# Reading a minibinder's interface with NusG

The starting design is a 67-residue minibinder that lays two helices against NusG, a transcription termination/antitermination protein from Helicobacter pylori. All structures here are computed, and every verdict on binding is a prediction drawn from a modeled interface, not a measurement.

Target sequence: MMDWYAIQTYSGSEQSVKKAIENLANDHDIRDRIQEIIVPTEDIIEVSKKSKTKVMERSLYPGYVFIKVDLDTVLWHKIQSLPRVSRFIGENKKPTPLSEADIGHILEKMNNRAAPKPKIFFEQGEVVRVVEGPFANFTATVEEYDVEHRKLKLNVSIFGRTTPIEILYSQVEKII

Starting binder: GPPYTEEELRAFYQELVRLQRKLLRYLEEFGGSMSIEEIEQVYRTLTVVNEIMEEVYNEMEEIRRQQ

Predicted structure:
């Protein structure tokens, strides 16, 4: 019977544990018993004061891997013997299946966060203030943004006239 | 909008001079470390500032001729 289980791992080892279980599943007899292995994450885009923008992957449940598996004692011990696996979660040191409510909530959070979500976002027409460079303290409106290169095309207003400039996300702040 | 007074135009002109000086000082101090694209953006902005300064000056002169 296929049930969902939580596996506790060392924090930061979630993906390597997932890969190790996948390698176990290369065995034909095990492959059909492991239906799905997930590490719930979200992608975030951060802008630092001294660094460029980067996409970061953050675990929703640090130190946990979730597995849909037809688990028996042999497979339980094989998985628990893998590097960086602490234990299956459960009562009395035995694996306990997750409830449908618990796994349903986890899957919903994962599906809602499958695409990268920028932490800093701009909308066309939004008013910003430049905080660095030759245009510091200028007020401007966002015309375009380039997520790949973390750049903004702005229209700077000077007494009713506009001029286009292109600057980095890190060189502006929003005006509320 | 409403026509500007000579005092308002003079204040605008002084502010434009301040912006022009700021941009020119930035080029002088940091131009060696700026990309060509950054330098070009500053010069385009200076062109706009200078055009507005000329328009404000001409409007002030027009007010004086009507007196």
């Amino acid at each position: 019977m296929m049930d969902w289980y939580a596996i506790q791992t060392y924090s930061g080892s979630e993906q390597s544990v997932k890969k190790a279980i996948e390698n176990l599943a290369n065995d034909h007899d095990i492959r059909d018993r492991i239906q799905e292995i997930i590490v719930p994450t979200e992608d975030i885009i951060e802008v630092s004061k001294k660094s460029k923008t980067k996409v970061m992957e953050r675990s929703l449940y640090p130190g946990y891997v979730f597995i849909k598996v037809d688990l028996d004692t042999v497979l339980w011990h094989k998985i628990q013997s893998l590097p960086r696996v602490s234990r299956f979660i459960g009562e009395n040191k035995k694996p306990t299946p997750l409830s449908e409510a618990d796994i349903g909530h986890i899957l919903e959070k994962m599906n809602n966060r499958a695409a990268p979500k920028p932490k800093i976002f701009f909308e066309q027409g939004e008013v910003v203030r430049v905080v660095e460079g030759p245009f510091a303290n200028f007020t401007a409106t966002v015309e375009e943004y380039d997520v790949e290169h973390r750049k903004l095309k702005l229209n700077v207003s000077i007494f009713g006239r506009t001029t286009p400039i292109e600057i980095l996300y890190s060189q502006v702040e929003k005006i509320i | 909008g409403p026509p500007y007074t000579e005092e308002e135009l003079r204040a605008f002109y002084q502010e434009l001079v301040r912006l022009q000086r700021k941009l020119l000082r930035y080029l002088e101090e940091f131009g060696g470390s700026m990309s060509i694209e950054e330098i070009e953006q500053v010069y385009r902005t200076l062109t706009v500032v200078n055009e507005i300064m000329e328009e404000v000056y001409n409007e002030m002169e027009e007010i004086r001729r009507q007196q």

The binder's first helix runs from target Phe159 past Phe138 to the loop spanning Gly133 to Ala136. Its second helix shares that loop and covers target strand residues from Ile158 to Glu166, with binder Glu51 and Glu55 forming salt bridges to target Arg161. Each variant mutates the template, meaning the best binder so far.

## The target's strand and proline loop

Problem: Binder Arg44, on helix 2, only grazes target Thr163 and Pro164. What does Arg44Ile do?

Solution: It is predicted to impair binding. The variant cannot be placed reliably, and the arginine's faint contacts do not explain the loss.

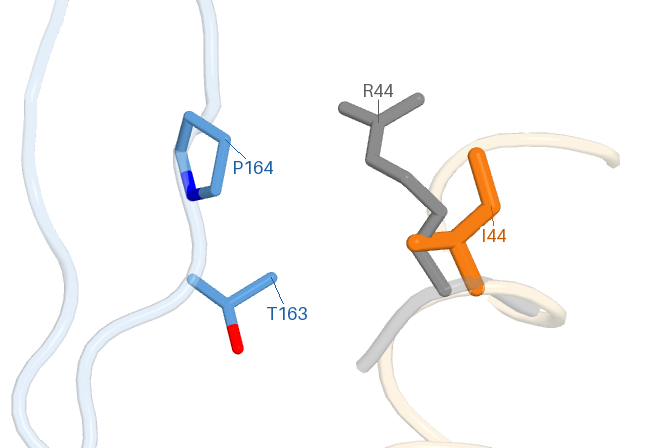
Arg44Ile beside target Thr163 and Pro164, with the old side chain gray, the new one orange and target residues blue. These views use one predicted model apiece and draw its polar contacts as dashes; the description keeps to bonds found in a majority of the models.

Problem: Binder Tyr26, on helix 1, rests on target Gly133 and Pro134, while Val42, on helix 2, meets Pro134 and Phe135. How does Tyr26Trp with Val42Thr fare?

Solution: Computed binding goes down, with no dependable pose. Either the larger ring or the added hydroxyl might disturb packing around the loop.

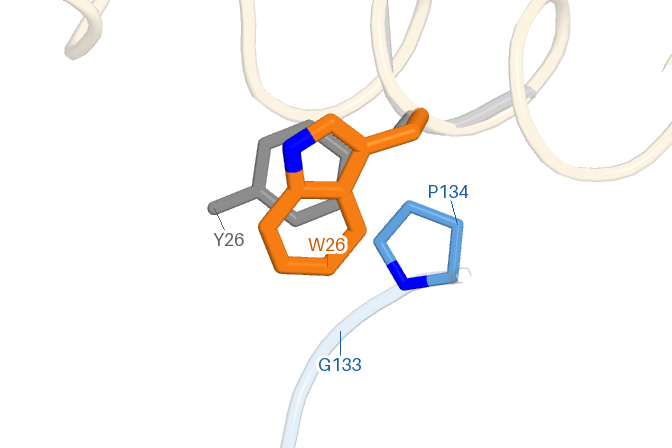
Tyr26Trp near target Gly133 and Pro134, with the old binder overlaid on the new pose.

Problem: Binder Lys22, on helix 1, hydrogen-bonds to the backbone of target Ala136. What if Lys22Gln accompanies Val42Thr?

Solution: Predicted binding is about the same, and the template stays. Glutamine can also donate hydrogen bonds and threonine resembles valine in shape, which may explain the tolerance, but the pose is uncertain.

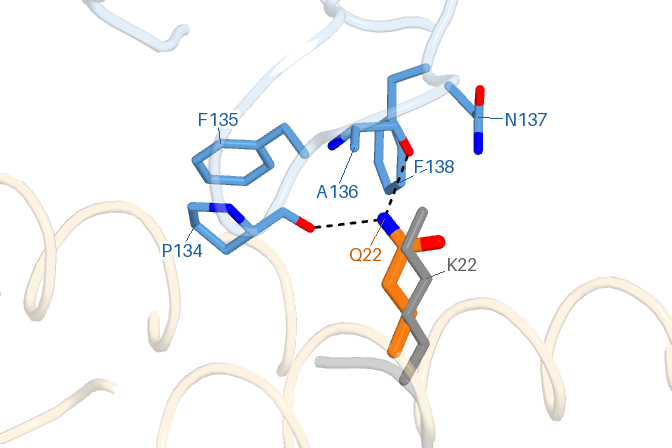
Lys22Gln with target residues Pro134 through Phe138.

## The hydrophobic center and its rim

Problem: Binder Leu19, on helix 1, sits against target Phe138. How does Leu19Tyr compare?

Solution: It is a poorer predicted binder. Its contacts are unresolved, though a rigid ring with a polar tip may fit badly in leucine's place.

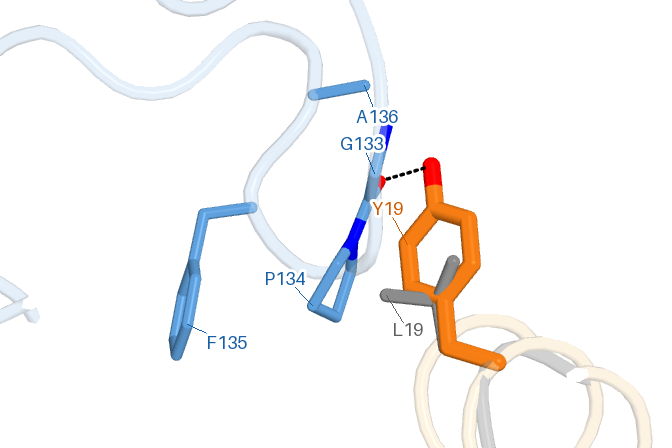
Leu19Tyr with target Gly133 through Ala136, the old binder superimposed on the new pose.

Problem: Binder Met34, in the connecting loop, brushes target Pro134, and Thr45, on helix 2, touches Phe135 and Thr163. What follows from Met34Val with Thr45Tyr?

Solution: The pair is expected to reduce affinity. No trustworthy arrangement emerges; tyrosine may crowd the interface, but its effect cannot be separated from the loop mutation.

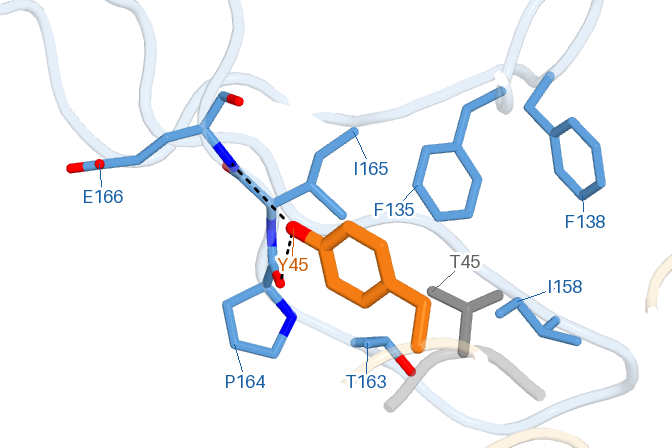
Thr45Tyr among target residues including Phe135, Phe138 and Thr163.

Problem: Binder Leu23, on helix 1, contacts target Pro134 and Phe135, and Val49, on helix 2, contacts Ile158. What do Leu23Asp and Val49Ile do together?

Solution: They are predicted to impair binding and leave the placement in doubt. Burying aspartate's charge against nonpolar rings is a plausible cost, although isoleucine may contribute.

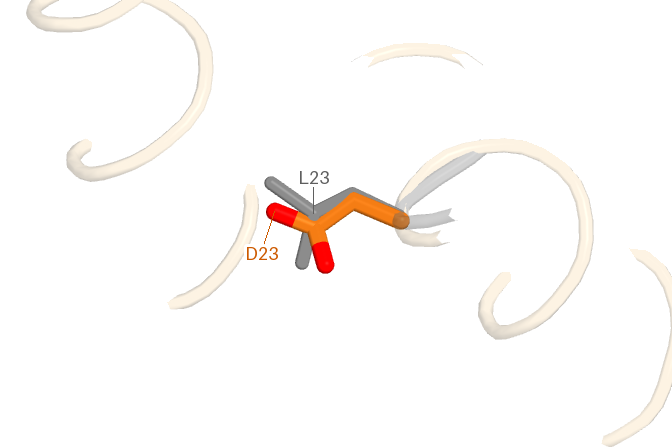
Leu23Asp, with the old binder overlaid on the new pose and no target residue near enough to draw.

Problem: Binder Tyr26 covers target Gly133 and Pro134. What happens with Tyr26Trp alone?

Solution: Computed binding falls, so this mutation is unfavorable even without Val42Thr. The pose is unreliable, but this template may accommodate the larger ring poorly.

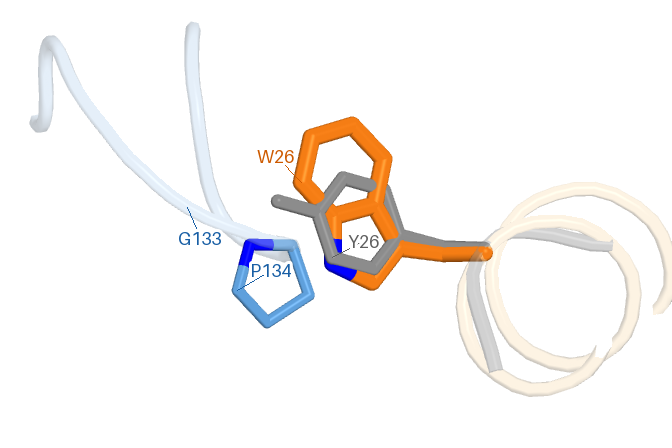
Tyr26Trp beside target Gly133 and Pro134, the old binder superimposed on the new pose.

Problem: Binder Tyr26 lies on the target's proline loop, and binder Thr45 meets target Phe135 and Thr163. What about Tyr26Leu with Thr45Leu?

Solution: The result is a poorer predicted binder with no settled pose. Losing the ring, enlarging position 45, or both could be responsible.

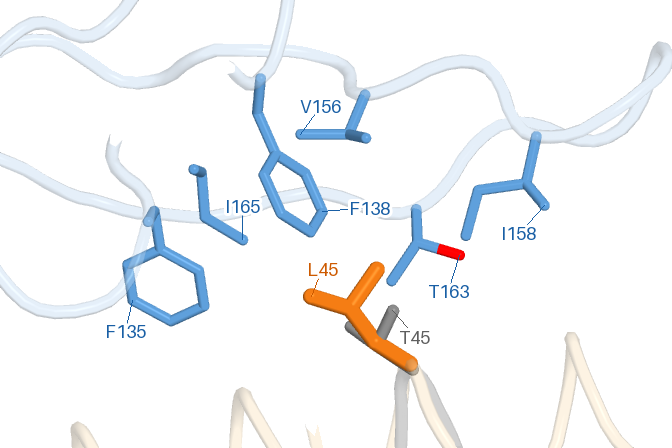
Thr45Leu near target Phe135, Phe138 and Thr163, with the old binder overlaid on the new pose.

Problem: Tyr26Thr puts a small polar side chain where the binder's ring meets target Gly133 and Pro134. What is the effect?

Solution: It is expected to reduce affinity. New contacts cannot be assigned, but threonine probably lacks the breadth to cover the loop.

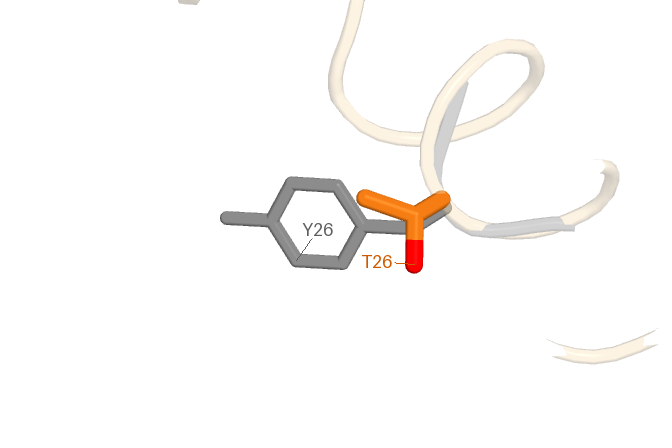
Tyr26Thr, with the old binder superimposed on the new pose and no target residue within drawing range.

## Along the second helix

Problem: Binder Ile52 leans on target Ile158 and Arg161. Does Ile52Leu matter?

Solution: Computed binding holds roughly steady, so the template keeps isoleucine. Leucine reaches the same residues, suggesting that the exact branching matters little here.

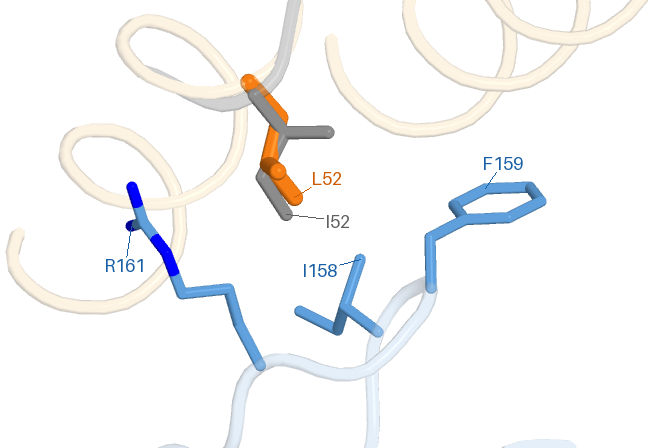
Ile52Leu beside target Ile158, Phe159 and Arg161.

Problem: Binder Gln41 lies against target Phe135, Ile165 and Glu166, and hydrogen-bonds to the Glu166 backbone. How does Gln41Asn fare?

Solution: It is predicted to impair binding, and its placement is uncertain. Asparagine keeps the amide but is one carbon shorter, perhaps too short to reach that backbone.

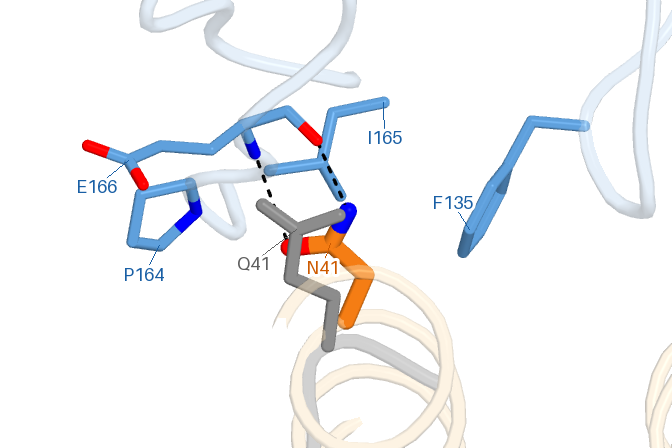
Gln41Asn with target Phe135, Ile165 and Glu166, the old binder overlaid on the new pose.

## Both helices around target Phe135

Problem: Binder Lys22 bonds to the target Ala136 backbone, while binder Thr45 touches target Phe135 and Thr163. What comes of Lys22His with Thr45Val?

Solution: The pair is predicted to improve binding and becomes the template. His22 bonds to the target Pro134 backbone instead, and Val45 retains the Phe135 contact. Replacing a hydroxyl with a methyl may suit that aromatic neighbor, but neither mutation can be credited alone.

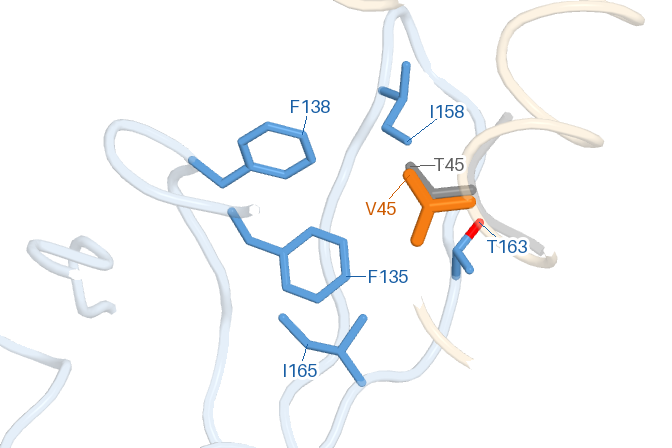
Thr45Val among target Phe135, Phe138, Ile158, Thr163 and Ile165.

Problem: In this template, binder Tyr26 still spans target Gly133 and Pro134. What does Tyr26Val do?

Solution: Computed binding goes down. Val26 touches only Pro134. Binder Leu23 trades target Pro134 for Phe138, while binder Met34 and Arg44 pick up target Pro134 and Thr163, respectively. These gains apparently cannot replace the ring's coverage.

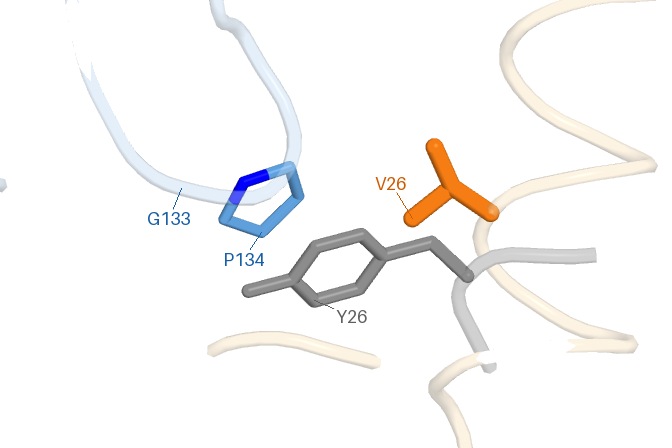
Tyr26Val beside target Gly133 and Pro134.

Problem: Binder Gln41 bonds to the target Glu166 backbone and, like binder Val45, touches target Phe135. How does Gln41Leu with Val45Ile compare?

Solution: It is a far poorer predicted binder, without a credible pose. Leucine's side chain cannot make the hydrogen bond, and isoleucine may add crowding, though their shares are unknown.

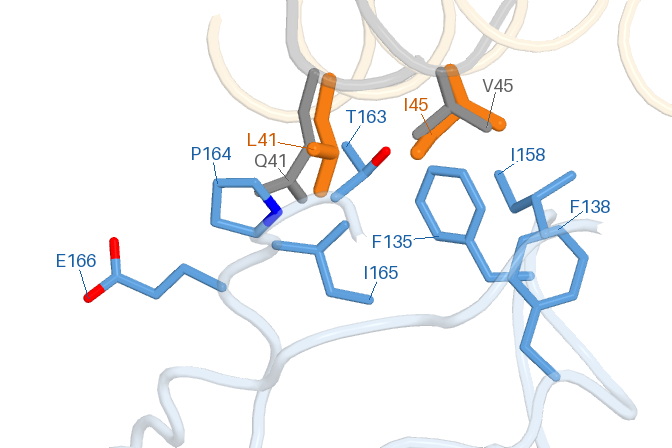
Val45Ile and Gln41Leu with target residues including Phe135, Ile165 and Glu166.

Problem: With His22 and Val45 in the binder, what does Tyr26Trp do to the ring's seat on target Gly133 and Pro134?

Solution: Expected affinity is essentially unchanged, and tyrosine stays. Tryptophan keeps those contacts, and binder Arg44 gains a hydrogen bond to the target Pro164 backbone. The earlier penalty for this mutation seems to depend on the surrounding binder residues.

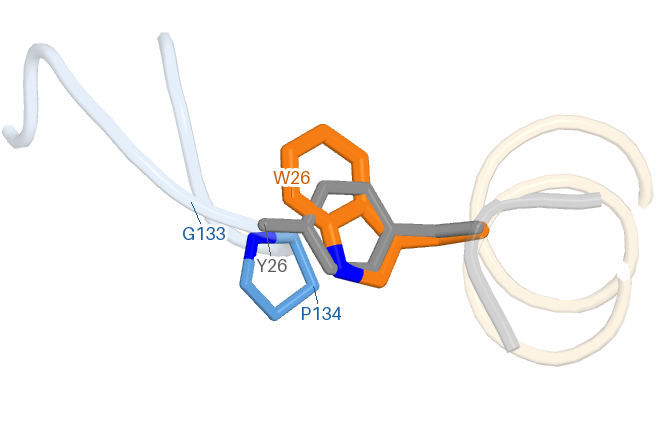
Tyr26Trp against target Gly133 and Pro134.

## From target Phe159 to the center

Problem: Binder Phe12, on helix 1, rests against target Phe159. What is the effect of Phe12Met?

Solution: It is expected to enhance affinity and is carried forward. Met12 touches the same residue, so contacts alone do not explain the gain; its flexible chain may fit the ring more comfortably.

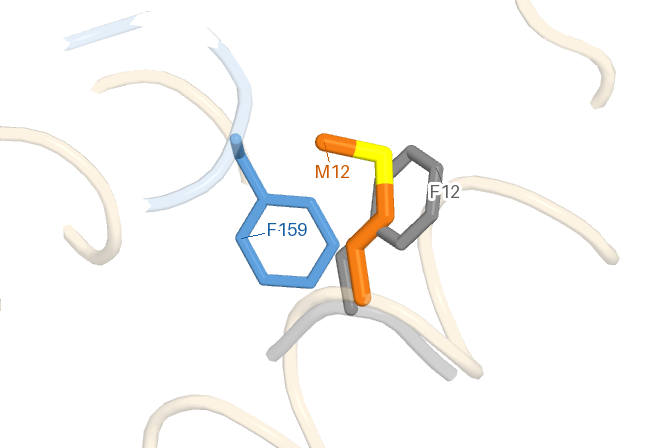
Phe12Met beside target Phe159.

Problem: Binder Gln41 holds the target Glu166 backbone, and binder Ile52 meets target Ile158 and Arg161. What happens with Gln41Met and Ile52Tyr?

Solution: Computed binding drops. Met41 preserves the packing but loses the hydrogen bond, and Tyr52 exchanges target Ile158 for Phe159. Binder Glu51 loses its salt bridge to Arg161. Binder Leu23 shifts from target Pro134 to Phe138, while binder Val45 and Val48 gain Thr163 and Ile158, respectively. The lost polar interactions may outweigh the added packing.

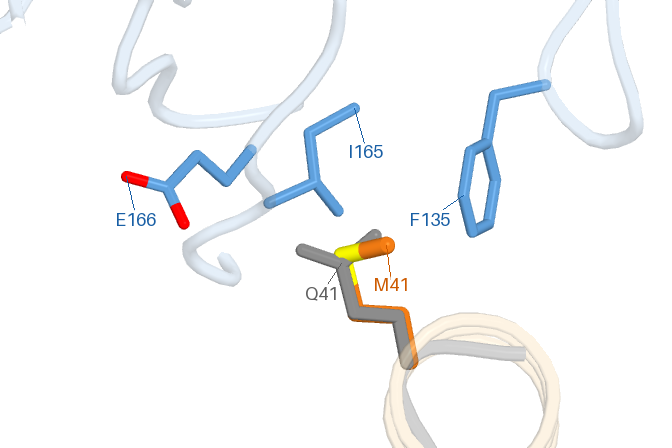
Gln41Met with target Phe135, Ile165 and Glu166.

Problem: Binder Leu23 sits against target Pro134 and Phe135. How does Leu23Met fare?

Solution: It is a better predicted binder and becomes the template. Met23 contacts target Phe135 and Phe138. Binder His22 moves its backbone hydrogen bond from target Pro134 to Gly133 and nestles against Pro134 and Ala136, while binder Gln41 loses its packing on Glu166 but keeps the bond. Methionine's reach may let it bridge the rings as the histidine settles.

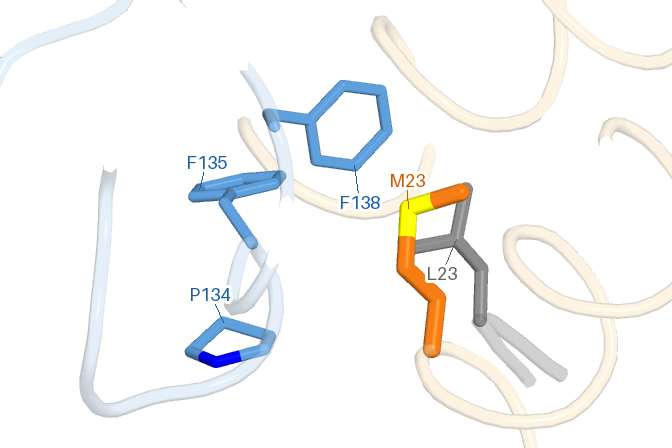
Leu23Met beside target Pro134, Phe135 and Phe138.

## The whole interface

The best design overall carries Phe12Met, Lys22His, Leu23Met and Thr45Val. It is a far better predicted binder than the start, with a moderately confident modeled interface.

Final binder: GPPYTEEELRAMYQELVRLQRHMLRYLEEFGGSMSIEEIEQVYRVLTVVNEIMEEVYNEMEEIRRQQ

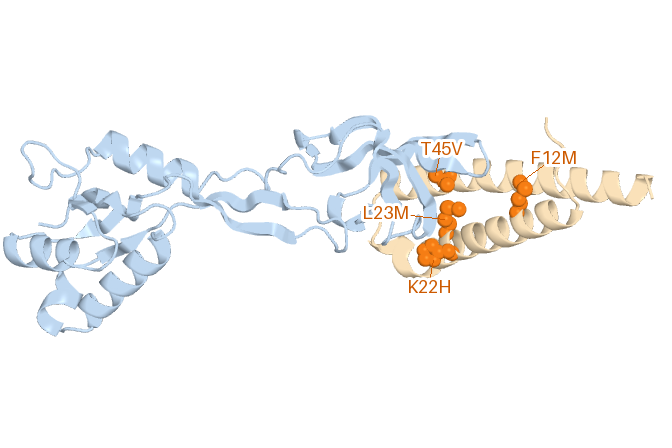
The final complex, with the target pale blue, the binder pale orange and side chains that differ from the start as orange spheres.

The predictions favor nonpolar binder side chains against the target's phenylalanines: methionine at 12 for Phe159, leucine at 19 for Phe138, and methionine at 23 for Phe135 and Phe138. Compact Val45 meets that same pair of rings and is favored together with His22, which hydrogen-bonds to the target loop's backbone.

Around this center, the models prefer an aromatic ring at binder position 26, with tyrosine the more consistent choice, and glutamine at 41 to reach the target Glu166 backbone. Isoleucine or leucine serves at 52, beside the salt bridges from binder Glu51 and Glu55 to target Arg161.

They disfavor small residues at 26, tyrosine at 19, asparagine at 41 and isoleucine at 44. Aspartate at 23, nonpolar residues at 41, side chains larger than valine at 45 and tyrosine at 52 also look risky, although that evidence comes only from paired mutations.